Edits to a minibinder against a pyridoxamine 5'-phosphate oxidase family protein

The target was a pyridoxamine 5'-phosphate oxidase family protein from Gammaproteobacteria.

Target sequence: MIDKAQRLQDRIGPEIQAFRHSCLSLQLASLDADDFPHASYAPFIYQNLCYYILISDIAIHGQNLQRNPNVGLMLLEDEADTKDIFARRRLTYTAKAERVERDSDTWQHITQLMQQRAGATCNTLCELQDFKLYCLRPITGRYVKGFGKAFVIDADERPGVTALNEGHVSSLKSGRRTG

Starting binder sequence: FKFNFDKYPPSTQRFLRQVAKRIEKTLKSQGKKLSEEDLEKYLQLYQKLFEKFHDGEPFASFIFDN

Predicted starting complex, target first:
Amino acid sequence: MIDKAQRLQDRIGPEIQAFRHSCLSLQLASLDADDFPHASYAPFIYQNLCYYILISDIAIHGQNLQRNPNVGLMLLEDEADTKDIFARRRLTYTAKAERVERDSDTWQHITQLMQQRAGATCNTLCELQDFKLYCLRPITGRYVKGFGKAFVIDADERPGVTALNEGHVSSLKSGRRTG
Amino acid sequence: FKFNFDKYPPSTQRFLRQVAKRIEKTLKSQGKKLSEEDLEKYLQLYQKLFEKFHDGEPFASFIFDN
Repeated sequence: MIDKAQRLQDRIGPEIQAFRHSCLSLQLASLDADDFPHASYAPFIYQNLCYYILISDIAIHGQNLQRNPNVGLMLLEDEADTKDIFARRRLTYTAKAERVERDSDTWQHITQLMQQRAGATCNTLCELQDFKLYCLRPITGRYVKGFGKAFVIDADERPGVTALNEGHVSSLKSGRRTG
Repeated sequence: FKFNFDKYPPSTQRFLRQVAKRIEKTLKSQGKKLSEEDLEKYLQLYQKLFEKFHDGEPFASFIFDN
């Protein structure tokens, strides 16, 4: 017997996957040495339930991740594809960054996928020793597909039990005060 | 330091000097040392990337302003 959580997952899971596949880069929030947020972006590969980015130690976000692994990430539809600016489709996560060891099986597999998806420049970036591969491991996320259609999701992109039972962040029945 | 910045155009020189400074500072903070030979290889790779584009400034910005 399929319950409410499974029916919701069956609807939104494929949509999240398709939306993520349409994005070549993510927007990143990292913390500087004074714990102020820093906004940046990076091309990414999604694999093994993680968002992988290849970034340089000499870049601001590379310096930030060396010191503090706590990040936010966002996939956001392009403004050119947005019918109403107040209802942009997006996926966000809080996440922790984990360094992937160079020349490990994971490093080799992910950088190969990134070369295929982001182009040949990635090959030269991989030769630079200051470029590090990070796995951004999701903790808690939100998927917004339009007006009144927001879902709190876990690391597996599944609706949380609280979201299903409380309704606010994943329900059309309750009012939403976040703007 | 063996790398000859002066053989490159002024914009490439400015880029590579900034890369060298940041690499050395970053490695020092990690408790690592970079041989002059390895730093030269780094700078040569960065030089090729910078000059691969008709204008290297977008690549410099991708590195320094992220």

All the structures here were modelled, and the binding outcomes are predictions from those models, not measurements.

The first variant changed binder phenylalanine 64 to leucine, a substitution predicted to enhance affinity for the target. In the binder's third helix, the phenylalanine had only grazed target Ile58 and Ile60, and the leucine likewise grazed Ala59 and Ile60. Elsewhere, binder Phe59 came off target Leu125, and the backbone of binder Asn66 lost its hydrogen bond to target His38. These contacts did not explain the gain. Leu64 was carried forward.

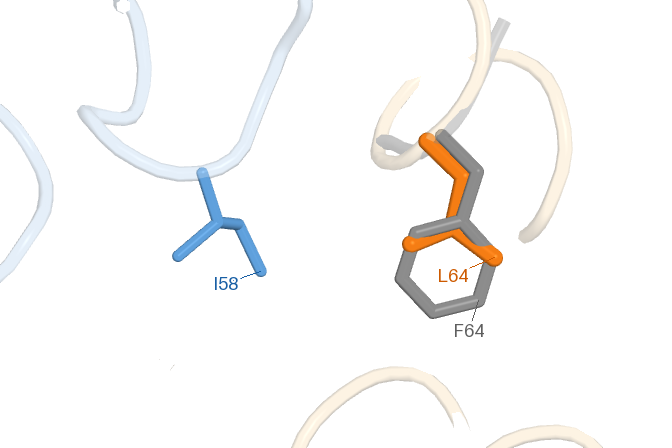
Phenylalanine 64 to leucine beside target Ile58, with the old side chain in gray, the new one in orange and target residues in blue. Here and below, any dashes link polar atoms that lie close in one sampled model; only those that persist from model to model count as bonds in the text.

The next variant combined leucine 45 to glutamate, isoleucine 63 to aspartate and leucine 64 back to phenylalanine, and predicted affinity fell sharply relative to the best design so far. Binder Leu45, in the second helix, had rested against target Thr124, Glu127 and Leu128, and Ile63, in the third, against target Ile58 and Phe131. The variant could not be placed reliably on the target. Putting carboxylates against largely nonpolar surfaces, one beside a target glutamate, was plausibly costly, though no edit was isolated.

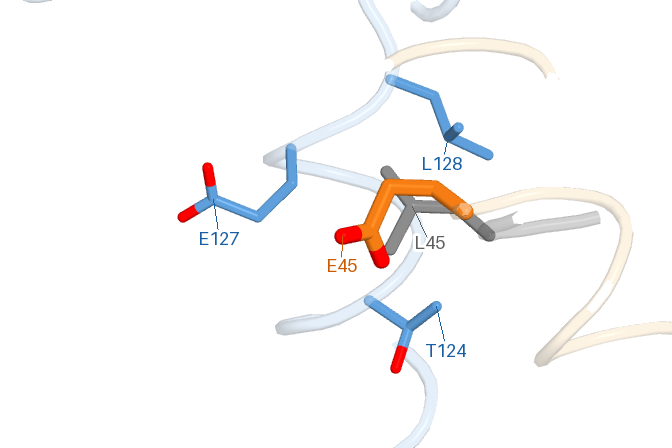
Leucine 45 to glutamate, with target Thr124, Glu127 and Leu128.

For lysine 52 to histidine, predicted binding remained essentially unchanged from the best design so far. The binder's lysine had reached from the second helix to hydrogen bond with target Thr121, which the shorter histidine only brushed. That bond apparently contributed little by itself. Lys52 stayed.

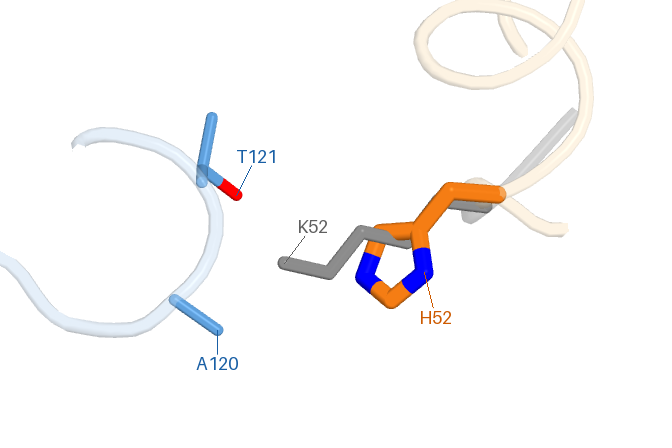
Lysine 52 to histidine, with target Ala120 and Thr121.

Aspartate 65 to tyrosine made no appreciable difference to predicted binding. At the end of the binder's third helix, both side chains made only glancing contact with target His38 and Ile60, so the aromatic ring found no new surface to cover. Asp65 was retained.

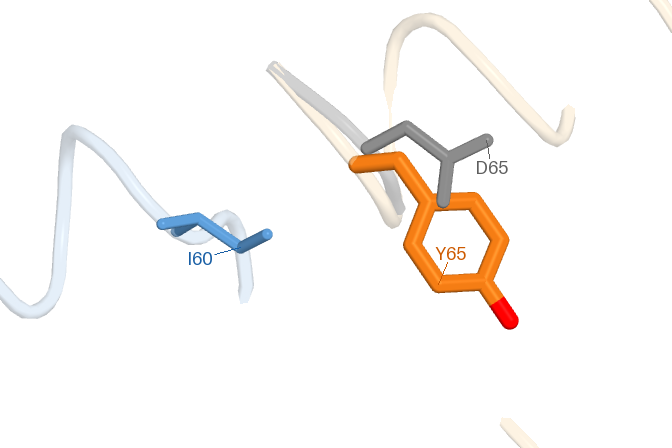
Aspartate 65 to tyrosine, beside target Ile60.

With leucine 49 to glutamine, lysine 52 to leucine and asparagine 66 to valine, the modelled hold on the target was much looser than that of the best design so far. Binder Leu49, in the second helix, had lain against target Thr124. The binder's terminal Asn66 had nestled against target Ser40, Tyr41 and His61, hydrogen bonding to the Tyr41 backbone while its own backbone paired with those of Ile60 and His61. No dependable binding pose emerged. Valine lacks asparagine's polar amide, but the other edits could also have contributed.

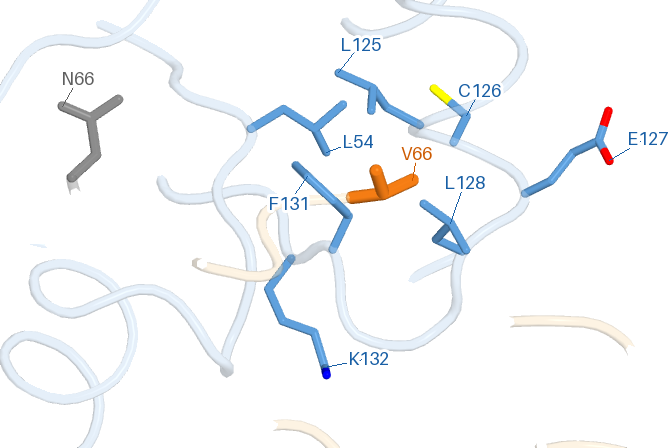
Asparagine 66 to valine, with the variant laid onto the earlier design's pose and target Leu54, Leu125 to Leu128, Phe131 and Lys132 drawn.

With arginine 22 to tyrosine, leucine 49 to glutamate and lysine 52 to leucine, the binder was expected to bind far less avidly. Binder Arg22, in the first helix, had both lain along target Ile58 and hydrogen bonded to its backbone, a double role suited to a long aliphatic stem with a polar tip. This variant replaced it while putting a charge where Leu49 had met target Thr124. Its placement was too uncertain to reveal new contacts.

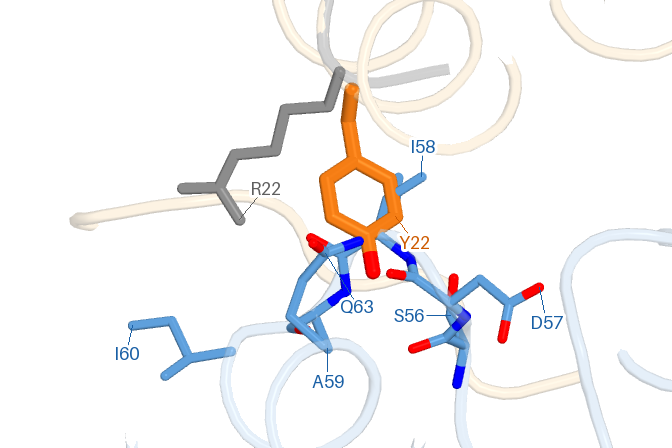
Arginine 22 to tyrosine, with the variant laid onto the earlier design's pose and target Ser56 to Ile60 and Gln63 drawn.

The substitutions arginine 22 to lysine, leucine 49 to alanine and asparagine 66 to aspartate together greatly reduced predicted affinity. Although two looked conservative, the set removed the binder's guanidinium near target Ile58, most of the side chain facing target Thr124, and the amide near the target's Tyr41 backbone. The model gave no trustworthy arrangement of the complex, and the best design so far still carried only the Leu64 edit.

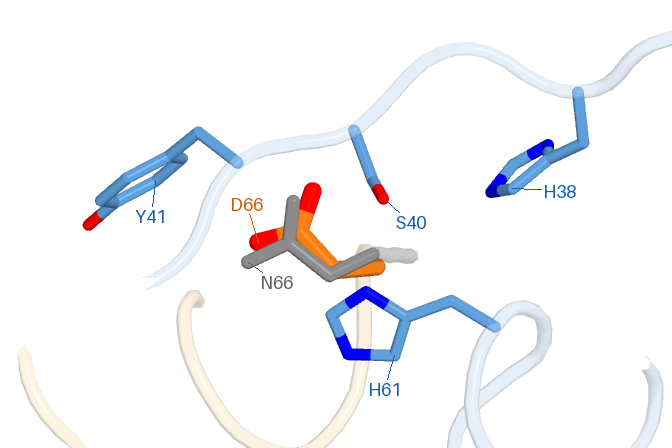
Asparagine 66 to aspartate, with target His38, Ser40, Tyr41 and His61.

In the variant changing tyrosine 42 to aspartate, predicted affinity increased relative to the best design so far. The binder's tyrosine, in the second helix, had leaned on Leu128 and Gln129 in a target loop. Aspartate kept both contacts and added a hydrogen bond to the Gln129 backbone, although it brought a negative charge close to target Asp130. A short polar side chain seemed to suit this exposed backbone well enough to outweigh the repulsion. Asp42 joined Leu64 in the best design so far.

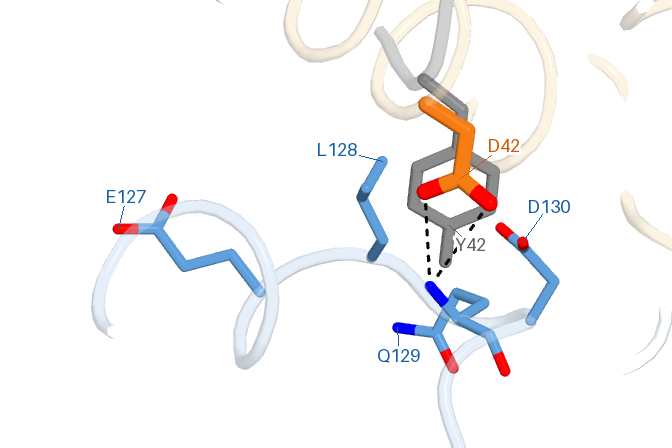
Tyrosine 42 to aspartate, with target Glu127, Leu128, Gln129 and Asp130.

For aspartate 42 back to tyrosine, tyrosine 46 to asparagine and isoleucine 63 to phenylalanine, predicted binding deteriorated severely. Binder Tyr46, in the second helix, had covered target Leu128 and Asp130 and hydrogen bonded to the latter. Asparagine might have been too short for that, and phenylalanine too bulky beside target Ile58 and Phe131. The reversion also undid an earlier gain, and without a reliable pose the effects could not be separated.

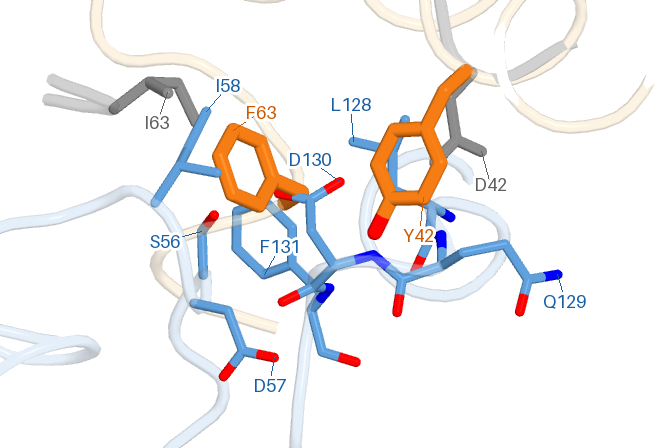
Aspartate 42 to tyrosine and isoleucine 63 to phenylalanine, with the variant laid onto the earlier design's pose and target Ser56 to Ile58 and Leu128 to Phe131 drawn.

Isoleucine 23 to glutamine, leucine 34 to valine and isoleucine 63 to threonine together gave a much worse binding prediction. Binder Ile23, in the first helix, and Ile63 had both pressed against target Ile58, which their polar replacements only skimmed, and the contact from position 63 to target Phe131 disappeared. Binder position 34, in a loop, had no consistent target contact with either residue. Poorer nonpolar cover of Ile58 was the likeliest explanation.

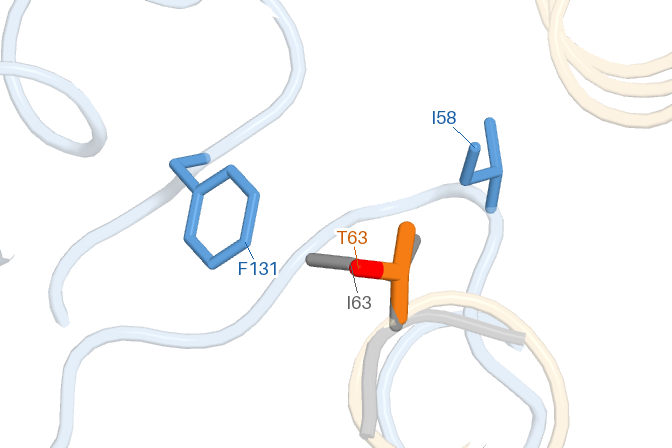
Isoleucine 63 to threonine, with target Ile58 and Phe131.

With arginine 22 to glutamine, leucine 49 to valine and asparagine 66 to leucine, the computed grip was far looser than that of the best design so far. Binder Gln22 still touched target Ile58 but lost the backbone hydrogen bond, while Val49 still met target Thr124. Leu66 left the target's Ser40, Tyr41 and His61 for Ile58, giving up the terminal hydrogen bonds. Binder Leu64 picked up target Phe131, but Lys52 lost its bond to target Thr121 and Ile63 came off Ile58. The interface had apparently shifted, trading polar anchors for nonpolar contacts that did not compensate.

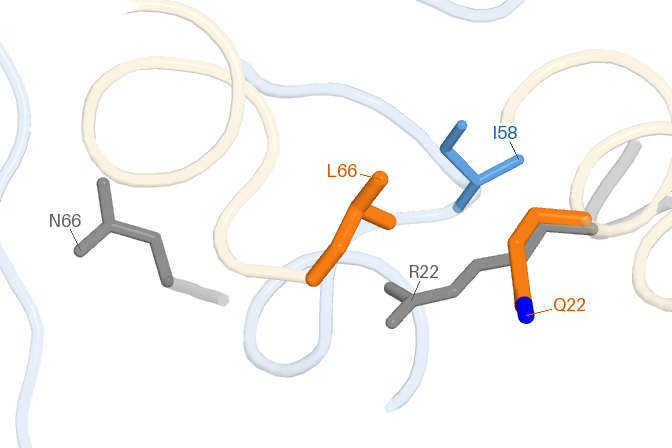
Asparagine 66 to leucine and arginine 22 to glutamine beside target Ile58, with the old binder laid onto the new pose.

The aspartate 65 to threonine substitution reduced predicted affinity for the target. Both binder residues only grazed target His38 and Ile60, so the contacts offered no explanation, particularly as tyrosine had been tolerated there. Asp65 stayed.

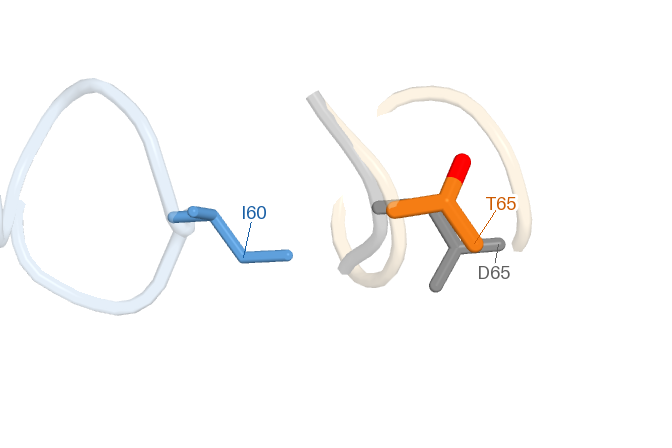
Aspartate 65 to threonine, beside target Ile60.

When arginine 22 to lysine, leucine 49 to alanine and asparagine 66 to aspartate were tried again, now alongside Asp42, the binder was expected to bind much less avidly. This time the contacts could be read. Binder Lys22 lay on target Ile58 without bonding to its backbone, and Ala49 scarcely reached target Thr124. Asp66 kept its backbone pairing and gained a backbone bond to target His38, but lost the bond to target Tyr41, consistent with a carboxylate being unable to donate one. Binder Phe53 and Phe62 gained contacts with target Thr121 and Phe131, respectively, while binder Val19, Gln30 and Asp42 lost theirs with target Ile58, Asp57 and Leu128. None of these edits was carried forward.

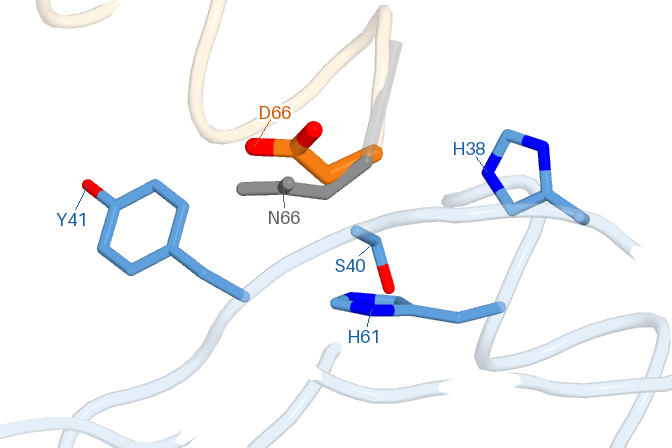
Asparagine 66 to aspartate, with target His38, Ser40, Tyr41 and His61.

For lysine 52 to glutamine, phenylalanine 53 to alanine and asparagine 66 to arginine, predicted binding deteriorated greatly. Binder Gln52 no longer reached target Thr121, and position 53, in a loop, had no stable target contact before or after. Arg66 kept the terminal hydrogen bonds and added a backbone bond to target His38, but no longer sat against target Ser40. The contacts did not readily explain so large a loss, though arginine's bulk or the removal of internal support from Phe53 could have mattered.

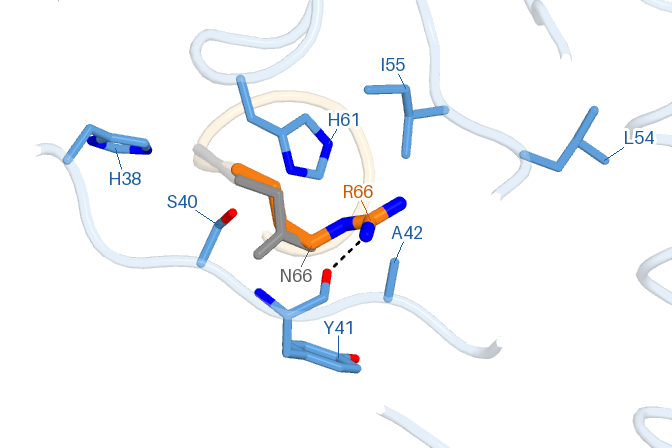
Asparagine 66 to arginine, with target His38, Ser40, Tyr41, Ala42, Leu54, Ile55 and His61.

Lysine 52 to glutamate, phenylalanine 59 to tryptophan and phenylalanine 62 to isoleucine came out far worse in predicted binding. In the binder's third helix, Phe59 had been back against target Leu125, and Phe62 had rested on target Tyr41 and Pro43. Trp59 moved to target Thr121, while Ile62 and Glu52 made no lasting contact. Binder Val19 and Ile63 came off target Ile58, and Gln30 lost its bond to target Asp57. New contacts from binder Leu64 to Ile58 and Asn66 to target His38 did not compensate, suggesting that the original rings fitted better.

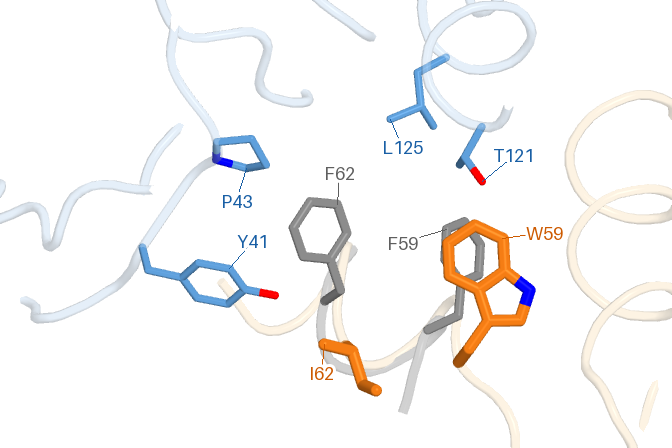
Phenylalanine 62 to isoleucine and phenylalanine 59 to tryptophan, with target Tyr41, Pro43, Thr121 and Leu125.

With isoleucine 23 to leucine, aspartate 42 to asparagine and isoleucine 63 to valine, the predicted hold was firmer than that of the best design so far. Binder Asn42 kept the bond to the target's Gln129 backbone and replaced the like-charge encounter with a hydrogen bond to target Asp130. Leu23 touched both Ile58 and Asp130, Val63 kept Ile58 but released Phe131, and binder Tyr46 took up that target ring. Relief of charge repulsion was a plausible contributor, though not isolated. All three edits were kept.

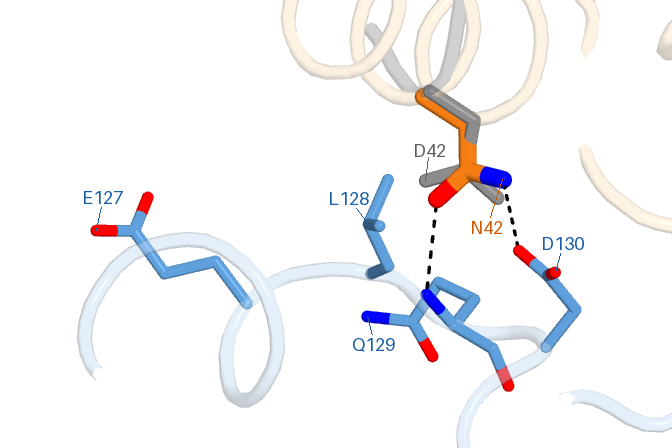
Aspartate 42 to asparagine, with target Glu127, Leu128, Gln129 and Asp130.

This was the best design overall, carrying Leu23, Asn42, Val63 and Leu64. Its interface was modelled with confidence, and its predicted binding was far better than the starting design's.

Final binder sequence: FKFNFDKYPPSTQRFLRQVAKRLEKTLKSQGKKLSEEDLEKNLQLYQKLFEKFHDGEPFASFVLDN

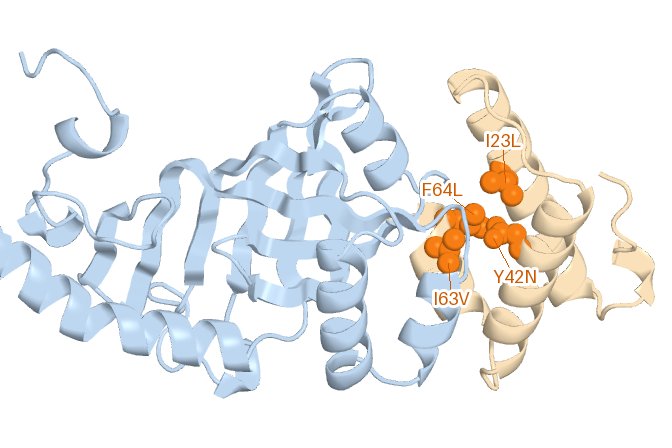
The final complex, with the target in pale blue, the binder in pale orange and side chains that differ from the start as orange spheres.

The predictions favored nonpolar cover of target Ile58 from binder Val19, Leu23 and Val63, with Arg22 bonding to its backbone and binder Thr26 and Gln30 bonding to target Gln63, Asp57 and Gln66. Along the target's Thr124 to Phe131 stretch, they favored leucines at binder positions 45 and 49, tyrosine at 46, and a short polar residue at 42, with asparagine in the best design. They also favored binder Phe59 against target Leu125, Phe62 against target Tyr41 and Pro43, and a terminal Asn66 bonded to the target backbone. Leucine was preferred to phenylalanine at binder position 64, while 52 tolerated histidine and 65 tolerated tyrosine but not threonine. The changes to avoid were polar or charged residues at the binder's nonpolar contacts and replacement of Arg22, Asn66 or the aromatics at 46, 59 and 62, although that evidence came from combined edits.